Interviewer: What is the target, and where does the binder sit?

Designer: It is a periplasmic protein. A 73-residue minibinder lies across several of its helices and a neighbouring stretch of strand. Every structure and binding outcome here is computed, with nothing measured.

Interviewer: The target sequence is: MKKLLIILALISRLIAEDSSDLDEIKEEDIPKILSIIKDGTKEHLPMMLDDYTTLVDIVSVNNAIEYRNRINSANEHVKTILKADKGTLIKTTFDNNKSYLCSDYETRSLLKKGAVFIYVFYDMNNAELFKFSIQEKDCQ

The starting binder is: MSRLSRRQVRRLERRVRRLLESFERVVARYGPRRLYAFAFEGIEPESDEEAAAVAAYAASGGGLLRFLIEAAA

Predicted starting complex, target first:
Amino acid sequence: MKKLLIILALISRLIAEDSSDLDEIKEEDIPKILSIIKDGTKEHLPMMLDDYTTLVDIVSVNNAIEYRNRINSANEHVKTILKADKGTLIKTTFDNNKSYLCSDYETRSLLKKGAVFIYVFYDMNNAELFKFSIQEKDCQ
Amino acid sequence: MSRLSRRQVRRLERRVRRLLESFERVVARYGPRRLYAFAFEGIEPESDEEAAAVAAYAASGGGLLRFLIEAAA
């Protein structure tokens, strides 16, 4: 089985062009920034992230933003993972999201100012399968 | 209470829109499998648009179920 390669460091270059005039983010700005992200993202929902996962809702309250995803639990391969490997799915998803949020300059700046990123995953019947959050303290 | 100016708000709104529109164009052109290839199969994004799409995908945790399914096979 071939080893998979993840190229995280190259992604950050796409944003640099327009960032020069933004002032330093303040803790009091976090609720507004998250609300802007929520409003912009909501216009594109539902958003199929891959063959098995769809972003179906997003909400923001205070310093937290919550991504609500639906996993295609009707698929037989997905059923097998949820039955036998659910713990691995949770850990791998948490580690992946943490790695991105902690390494991306802009999302890390939000985390440093108190932002909380919450991820919720539902099955096809809208029952919660699992949920986790990422804060600055997780980036250690 | 936020102290962001209207210009700062509009700039952030444009950046969010740009990322999501790039994601949508890449998915519409190639399907979500292309993003999986960038994330897990070692294929380099060839344009700023593809890189933006991968960024939105990675932030959301895309492709992990497919990765686990393929690793189990």

Binder Glu24 hydrogen-bonds to target His44, and binder Gly63's backbone to target Asp50. Does Glu24→Ser + Gly63→Arg cost us any binding?

Designer: Yes, predicted binding falls. Both hydrogen bonds disappear and the binder shifts, though either swap could be responsible. The starting design remains the parent, our best so far.

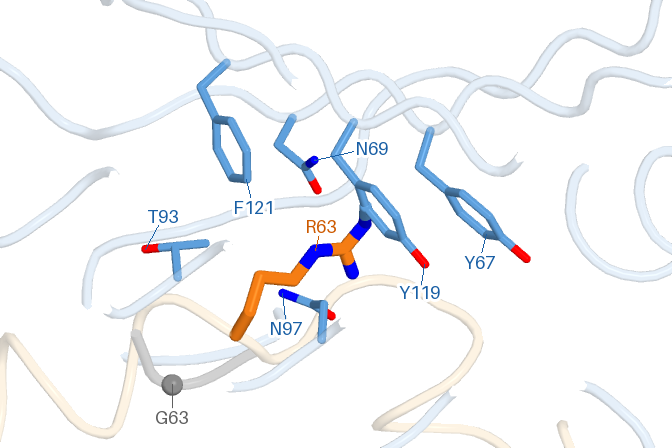
Gly63→Arg near target Thr93 and Asn97, with the old binder overlaid on the new pose: old side chain gray, new orange, target blue. In every panel, a dashed line is a polar contact in that particular model; the text follows the consensus of the predictions, so the two can differ.

Interviewer: Binder Phe23 rests on target Met47 and Leu49, and binder Ala59 on target Tyr100. Does the Phe23→Tyr + Ala59→Leu mutant hold on as well?

Designer: Just as well in the prediction, so the parent stays. Each new residue adds a hydrogen bond, but the tyrosine leaves target Leu49, perhaps cancelling any benefit.

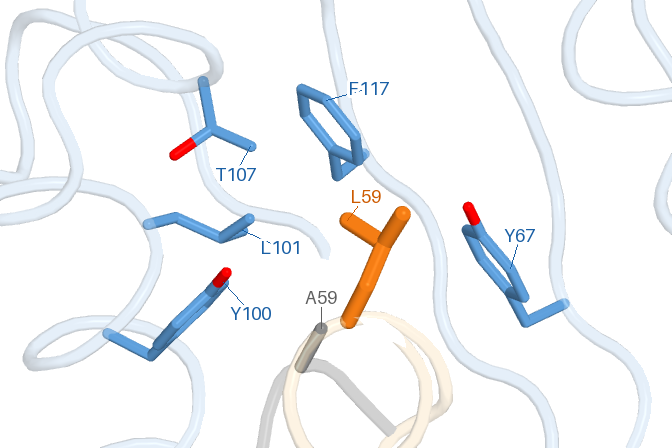
Ala59→Leu beside target Tyr67 and Tyr100.

Interviewer: Binder Pro32, in helix 2, touches target Asp50. Is Pro32→Leu worth it?

Designer: Probably, yes. A gain is predicted, and this becomes the parent. Leucine spans target Met48, Leu49 and Asp50, likely burying more of that strand's nonpolar surface.

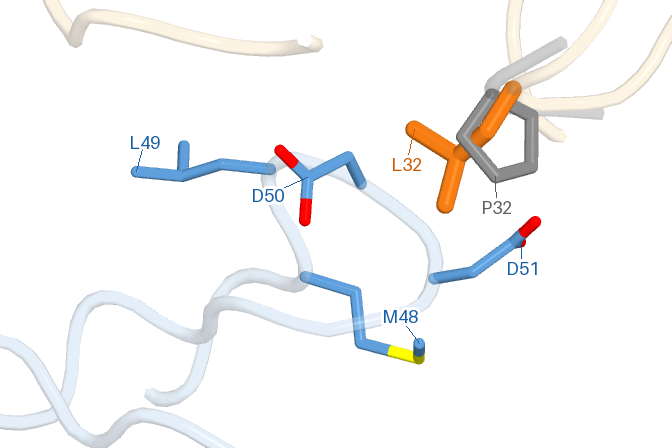
Pro32→Leu beside target Met48, Leu49 and Asp50.

Interviewer: Binder Glu13, in helix 1, lies against target Ile36. How do you rate Glu13→Phe for affinity?

Designer: Strongly negative, as modelled. The ring adds target Asp39 and Gly40, but two hydrogen bonds vanish elsewhere and binder Leu32 loses target Leu49. Accommodating the ring may disturb the wider fit.

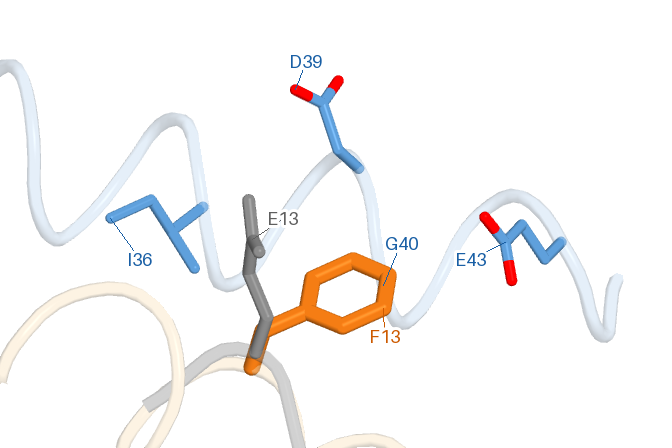
Glu13→Phe near target Ile36, Asp39 and Gly40.

Interviewer: Binder Ala39 grazes target Lys3, while binder Leu65 nestles among target Tyr52, Val78, Ile81 and Leu89. Does Ala39→Val + Leu65→Tyr cost anything?

Designer: Yes, binding is predicted to weaken. Valine makes little contact, and tyrosine lies along target Asp50, Asp51 and Tyr52. Leaving the hydrophobic pocket is a plausible cause, though the swaps aren't separated.

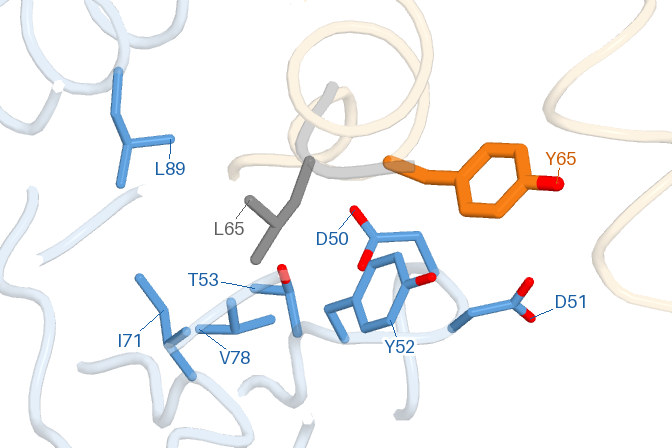
Leu65→Tyr with target Asp50, Tyr52, Val78 and Leu89.

Interviewer: Binder Leu20 meets target Thr41, His44 and Met47. Does the Leu20→Met mutant keep its grip?

Designer: Yes, its computed binding is about equal, and the parent stays. Methionine, similarly sized and nonpolar, covers the same residues.

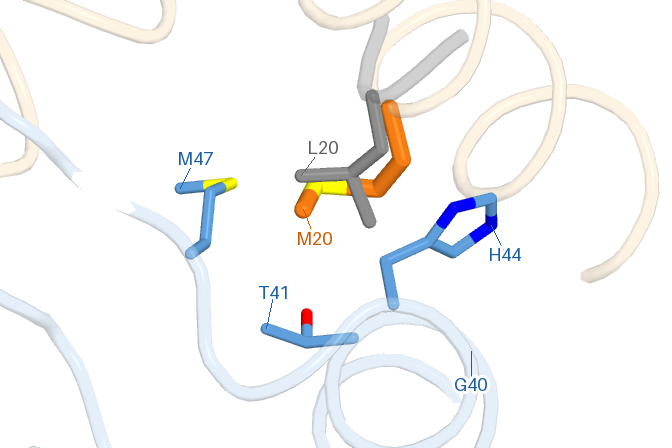
Leu20→Met beside target Thr41, His44 and Met47.

Interviewer: Binder Ser60, in helix 3, touches target Leu49. Is Ser60→Leu worthwhile?

Designer: Probably. Predicted binding improves, and we carry it forward. Leucine reaches target Met47, Leu49 and Tyr67, a greasy patch that likely suits it better than a small hydroxyl, despite some contacts lost elsewhere.

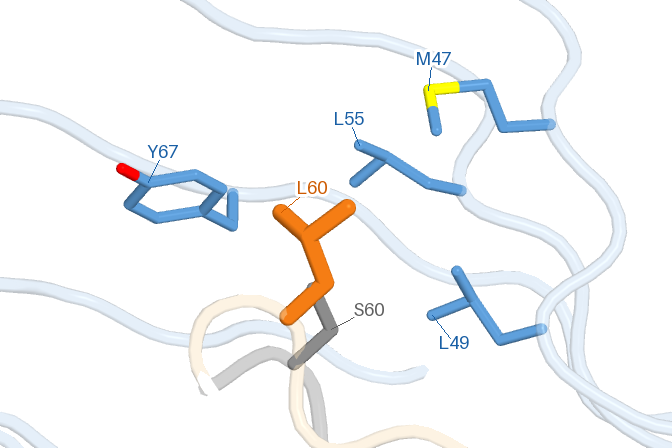
Ser60→Leu among target Met47, Leu49, Leu55 and Tyr67.

Interviewer: Binder Gln8 brushes target Asp21, and binder Leu20 still meets target Thr41, His44 and Met47. Is Gln8→Leu + Leu20→Val positive, negative or null?

Designer: Null for predicted affinity, so neither is kept. The new leucine contacts target Asp21 and Glu24, while the shorter valine retains only His44. Gain and loss may offset each other.

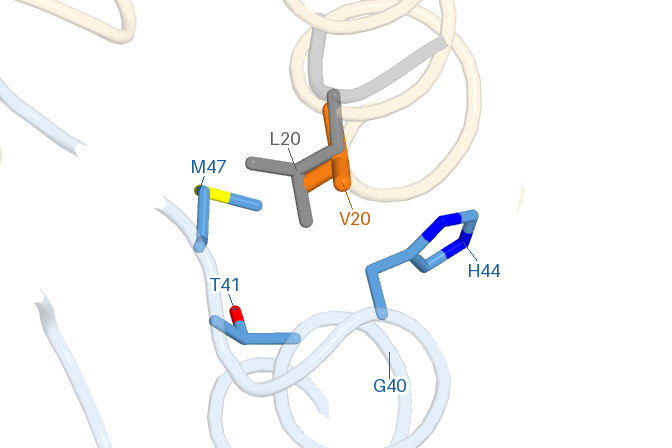
Leu20→Val near target Thr41, His44 and Met47.

Interviewer: Binder Ala59 sits against target Tyr100. Does Ala59→Arg sacrifice any binding?

Designer: Yes, a loss is predicted. Arginine hydrogen-bonds to target Tyr100 and forms salt bridges with Asp104 and Glu106, while binder Leu12 loses target Ile33. These mostly favorable contacts don't explain the drop.

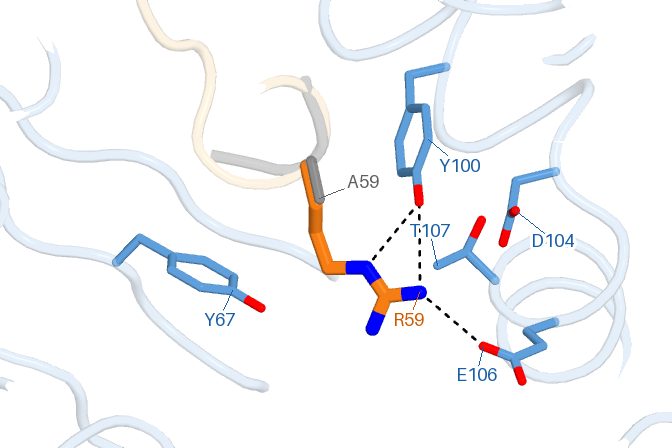
Ala59→Arg near target Tyr100, Asp104 and Glu106.

Interviewer: Binder Ala58 also touches target Tyr100, and binder Leu20 has its same partners. Does Leu20→Met + Ala58→Asn hold on as well as the parent?

Designer: Yes, and even better by prediction, making it the new parent. Both positions keep their partners, while binder Phe40 gains target Met1 and binder Leu60 gains target Leu55. Methionine alone was neutral earlier, which hints at asparagine or the combination, but that parent was different.

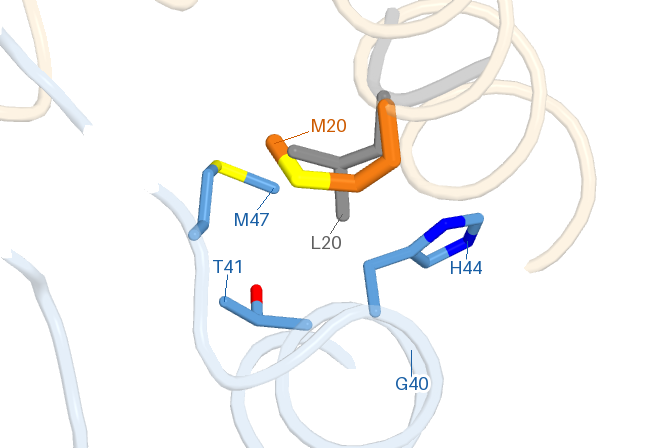
Leu20→Met with target Gly40, Thr41, His44 and Met47.

Interviewer: Binder Ala59 still rests on target Tyr100. Is Ala59→Arg worth it on this parent?

Designer: Not for binding; no change is expected, so alanine stays. The salt bridges to target Asp104 and Glu106 form again, but may only repay the cost of stripping water from the charges.

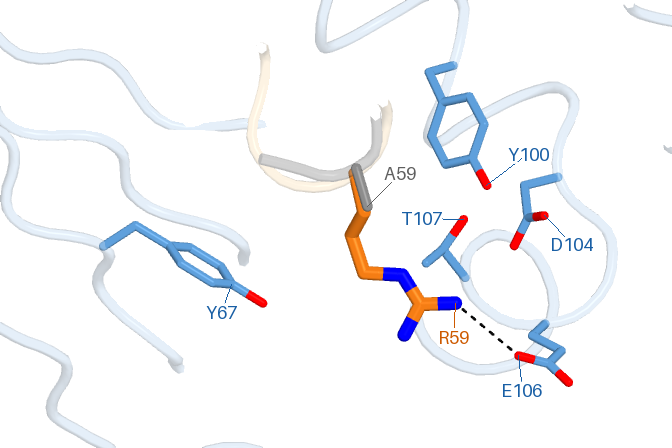
Ala59→Arg with target Tyr100, Asp104, Glu106 and Thr107.

Interviewer: Binder Leu32 covers target Met48 through Asp50, and binder Leu65 contacts target Tyr52, Ile71, Val78 and Leu89. Your rating for Leu32→Gly + Leu65→Pro?

Designer: Negative for predicted affinity. The binder shifts, glycine scarcely reaches the strand, and proline meets only target Leu89 and Thr92. Both remove nonpolar bulk and alter backbone flexibility, so either could be to blame.

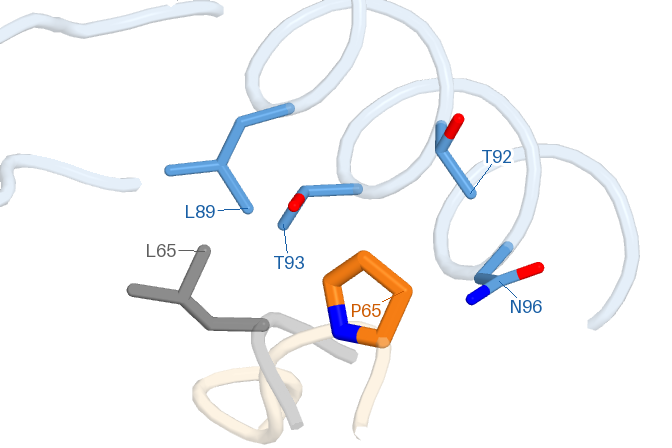
Leu65→Pro near target Leu89 and Thr92, with the old binder overlaid on the new pose.

Interviewer: Binder Val16, in helix 1, presses against target Ile37 and Gly40. Is there a cost to Val16→Ser?

Designer: Yes, modelled binding weakens. Serine only skims that target helix, and is probably too small and polar for the surface valine covers.

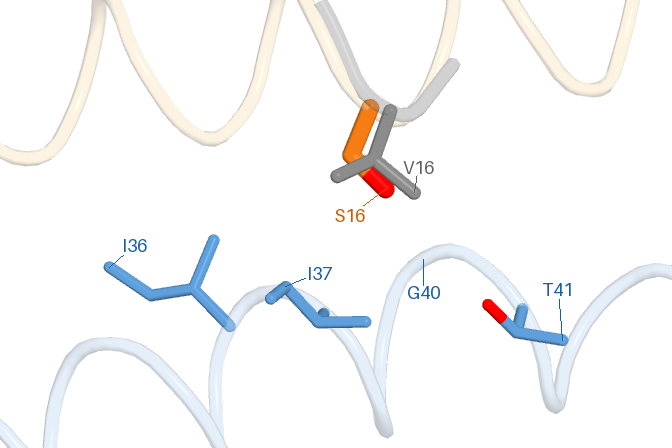
Val16→Ser facing target Ile36, Ile37, Gly40 and Thr41.

Interviewer: Binder Met1 and Ala51 hardly reach target Glu28 and Ile15, respectively. Does the Met1→Arg + Ala51→Leu mutant bind as well?

Designer: About as well, by prediction, and the parent stays. Arginine grazes target Glu28 and leucine target Leu10, so both seem peripheral.

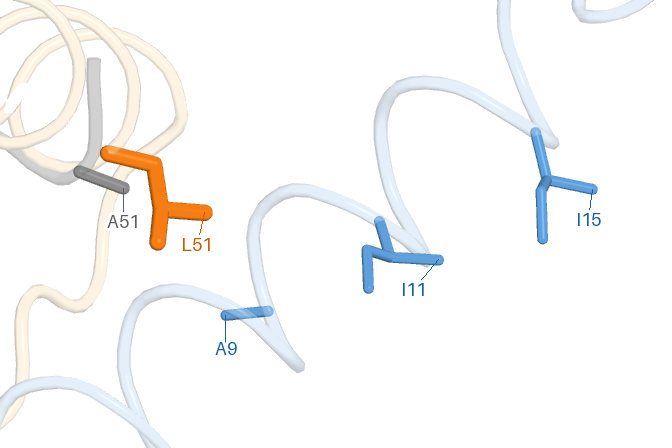
Ala51→Leu near target Ala9, Ile11 and Ile15.

Interviewer: Binder Asn58 leans on target Tyr100. Is Asn58→Phe worth making?

Designer: Probably not; binding is predicted to fall sharply. The ring adds target Leu4, Ile7 and Ile11, while binder Phe40 and Phe67 lose target Met1. It may displace the target's N-terminal segment, though the contacts hardly explain so large a drop.

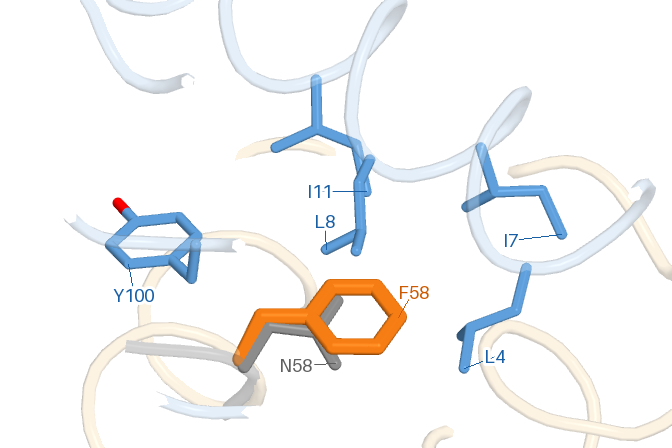
Asn58→Phe among target Leu4, Ile7, Ile11 and Tyr100.

Interviewer: Binder Gly63, in a loop, hydrogen-bonds through its backbone to target Leu49 and Asp50. How does Gly63→Asn rate?

Designer: Negative, going by computed affinity. Asparagine bonds to target Thr53 instead, and the backbone links are gone. Glycine probably lets the loop approach the strand closely, which also fits the earlier arginine mutant.

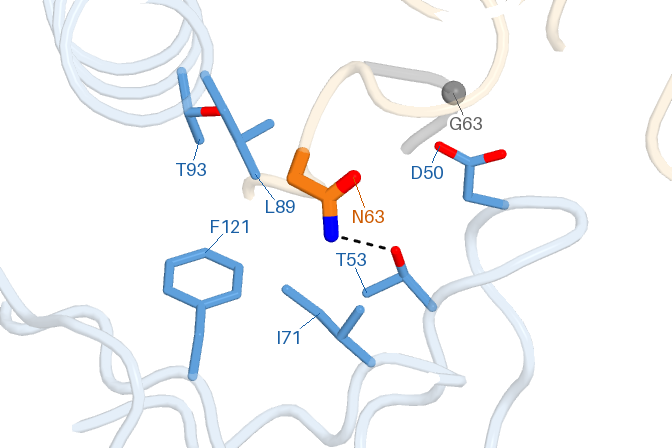
Gly63→Asn near target Asp50 and Thr53, with the old binder overlaid on the new pose.

Interviewer: Binder Gln8 now lies against target Asp21. Does Gln8→Ser cost us anything?

Designer: No cost; predicted binding holds, and the parent stays. Serine nearly loses that contact, suggesting it matters little.

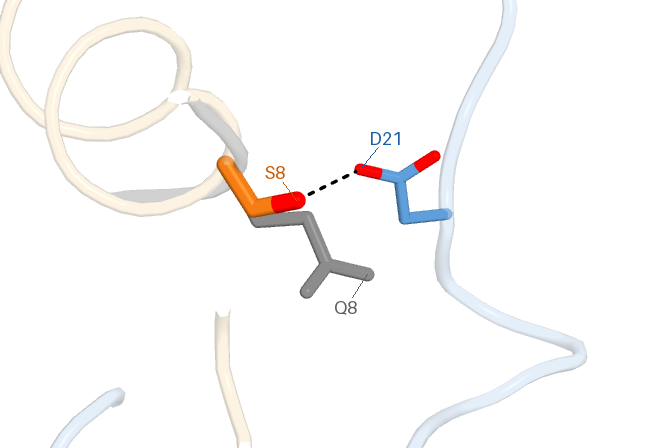
Gln8→Ser beside target Asp21.

Interviewer: Which design comes out best?

Designer: The one carrying Leu20→Met + Pro32→Leu + Ala58→Asn + Ser60→Leu. It is predicted to bind far better than the start, with a confidently modelled interface.

Its sequence is: MSRLSRRQVRRLERRVRRLMESFERVVARYGLRRLYAFAFEGIEPESDEEAAAVAAYNALGGGLLRFLIEAAA

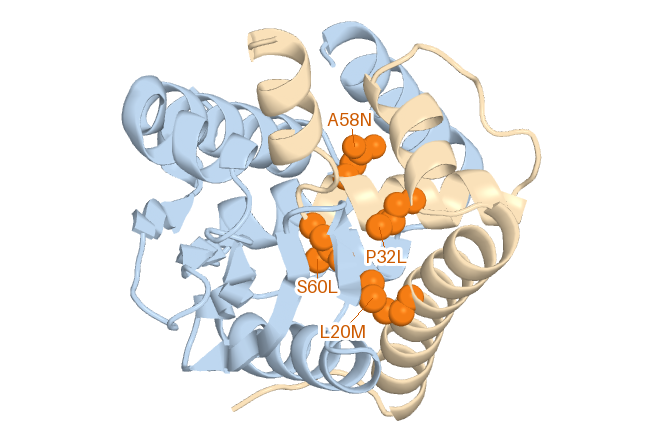
The final complex, with the target pale blue, the binder pale orange and side chains changed from the start as orange spheres.

Interviewer: So what does this target want from a binder?

Designer: The predictions favor medium-sized nonpolar side chains on its hydrophobic patches. Binder Leu32 and Leu60 cover the strand around target Leu49, binder Val16 and Met20 follow the helix bearing target Ile37 and His44, and binder Leu65 fills the pocket by target Tyr52 and Leu89. They also favor glycine at binder position 63 for backbone hydrogen bonding, and compact residues at 58 and 59 against target Tyr100.

They argue against phenylalanine at binder positions 13 and 58, a small polar residue at 16 and, less certainly, tyrosine or proline at 65. Salt bridges from position 59 bring no predicted gain, so an added contact needs judging by how the whole interface responds.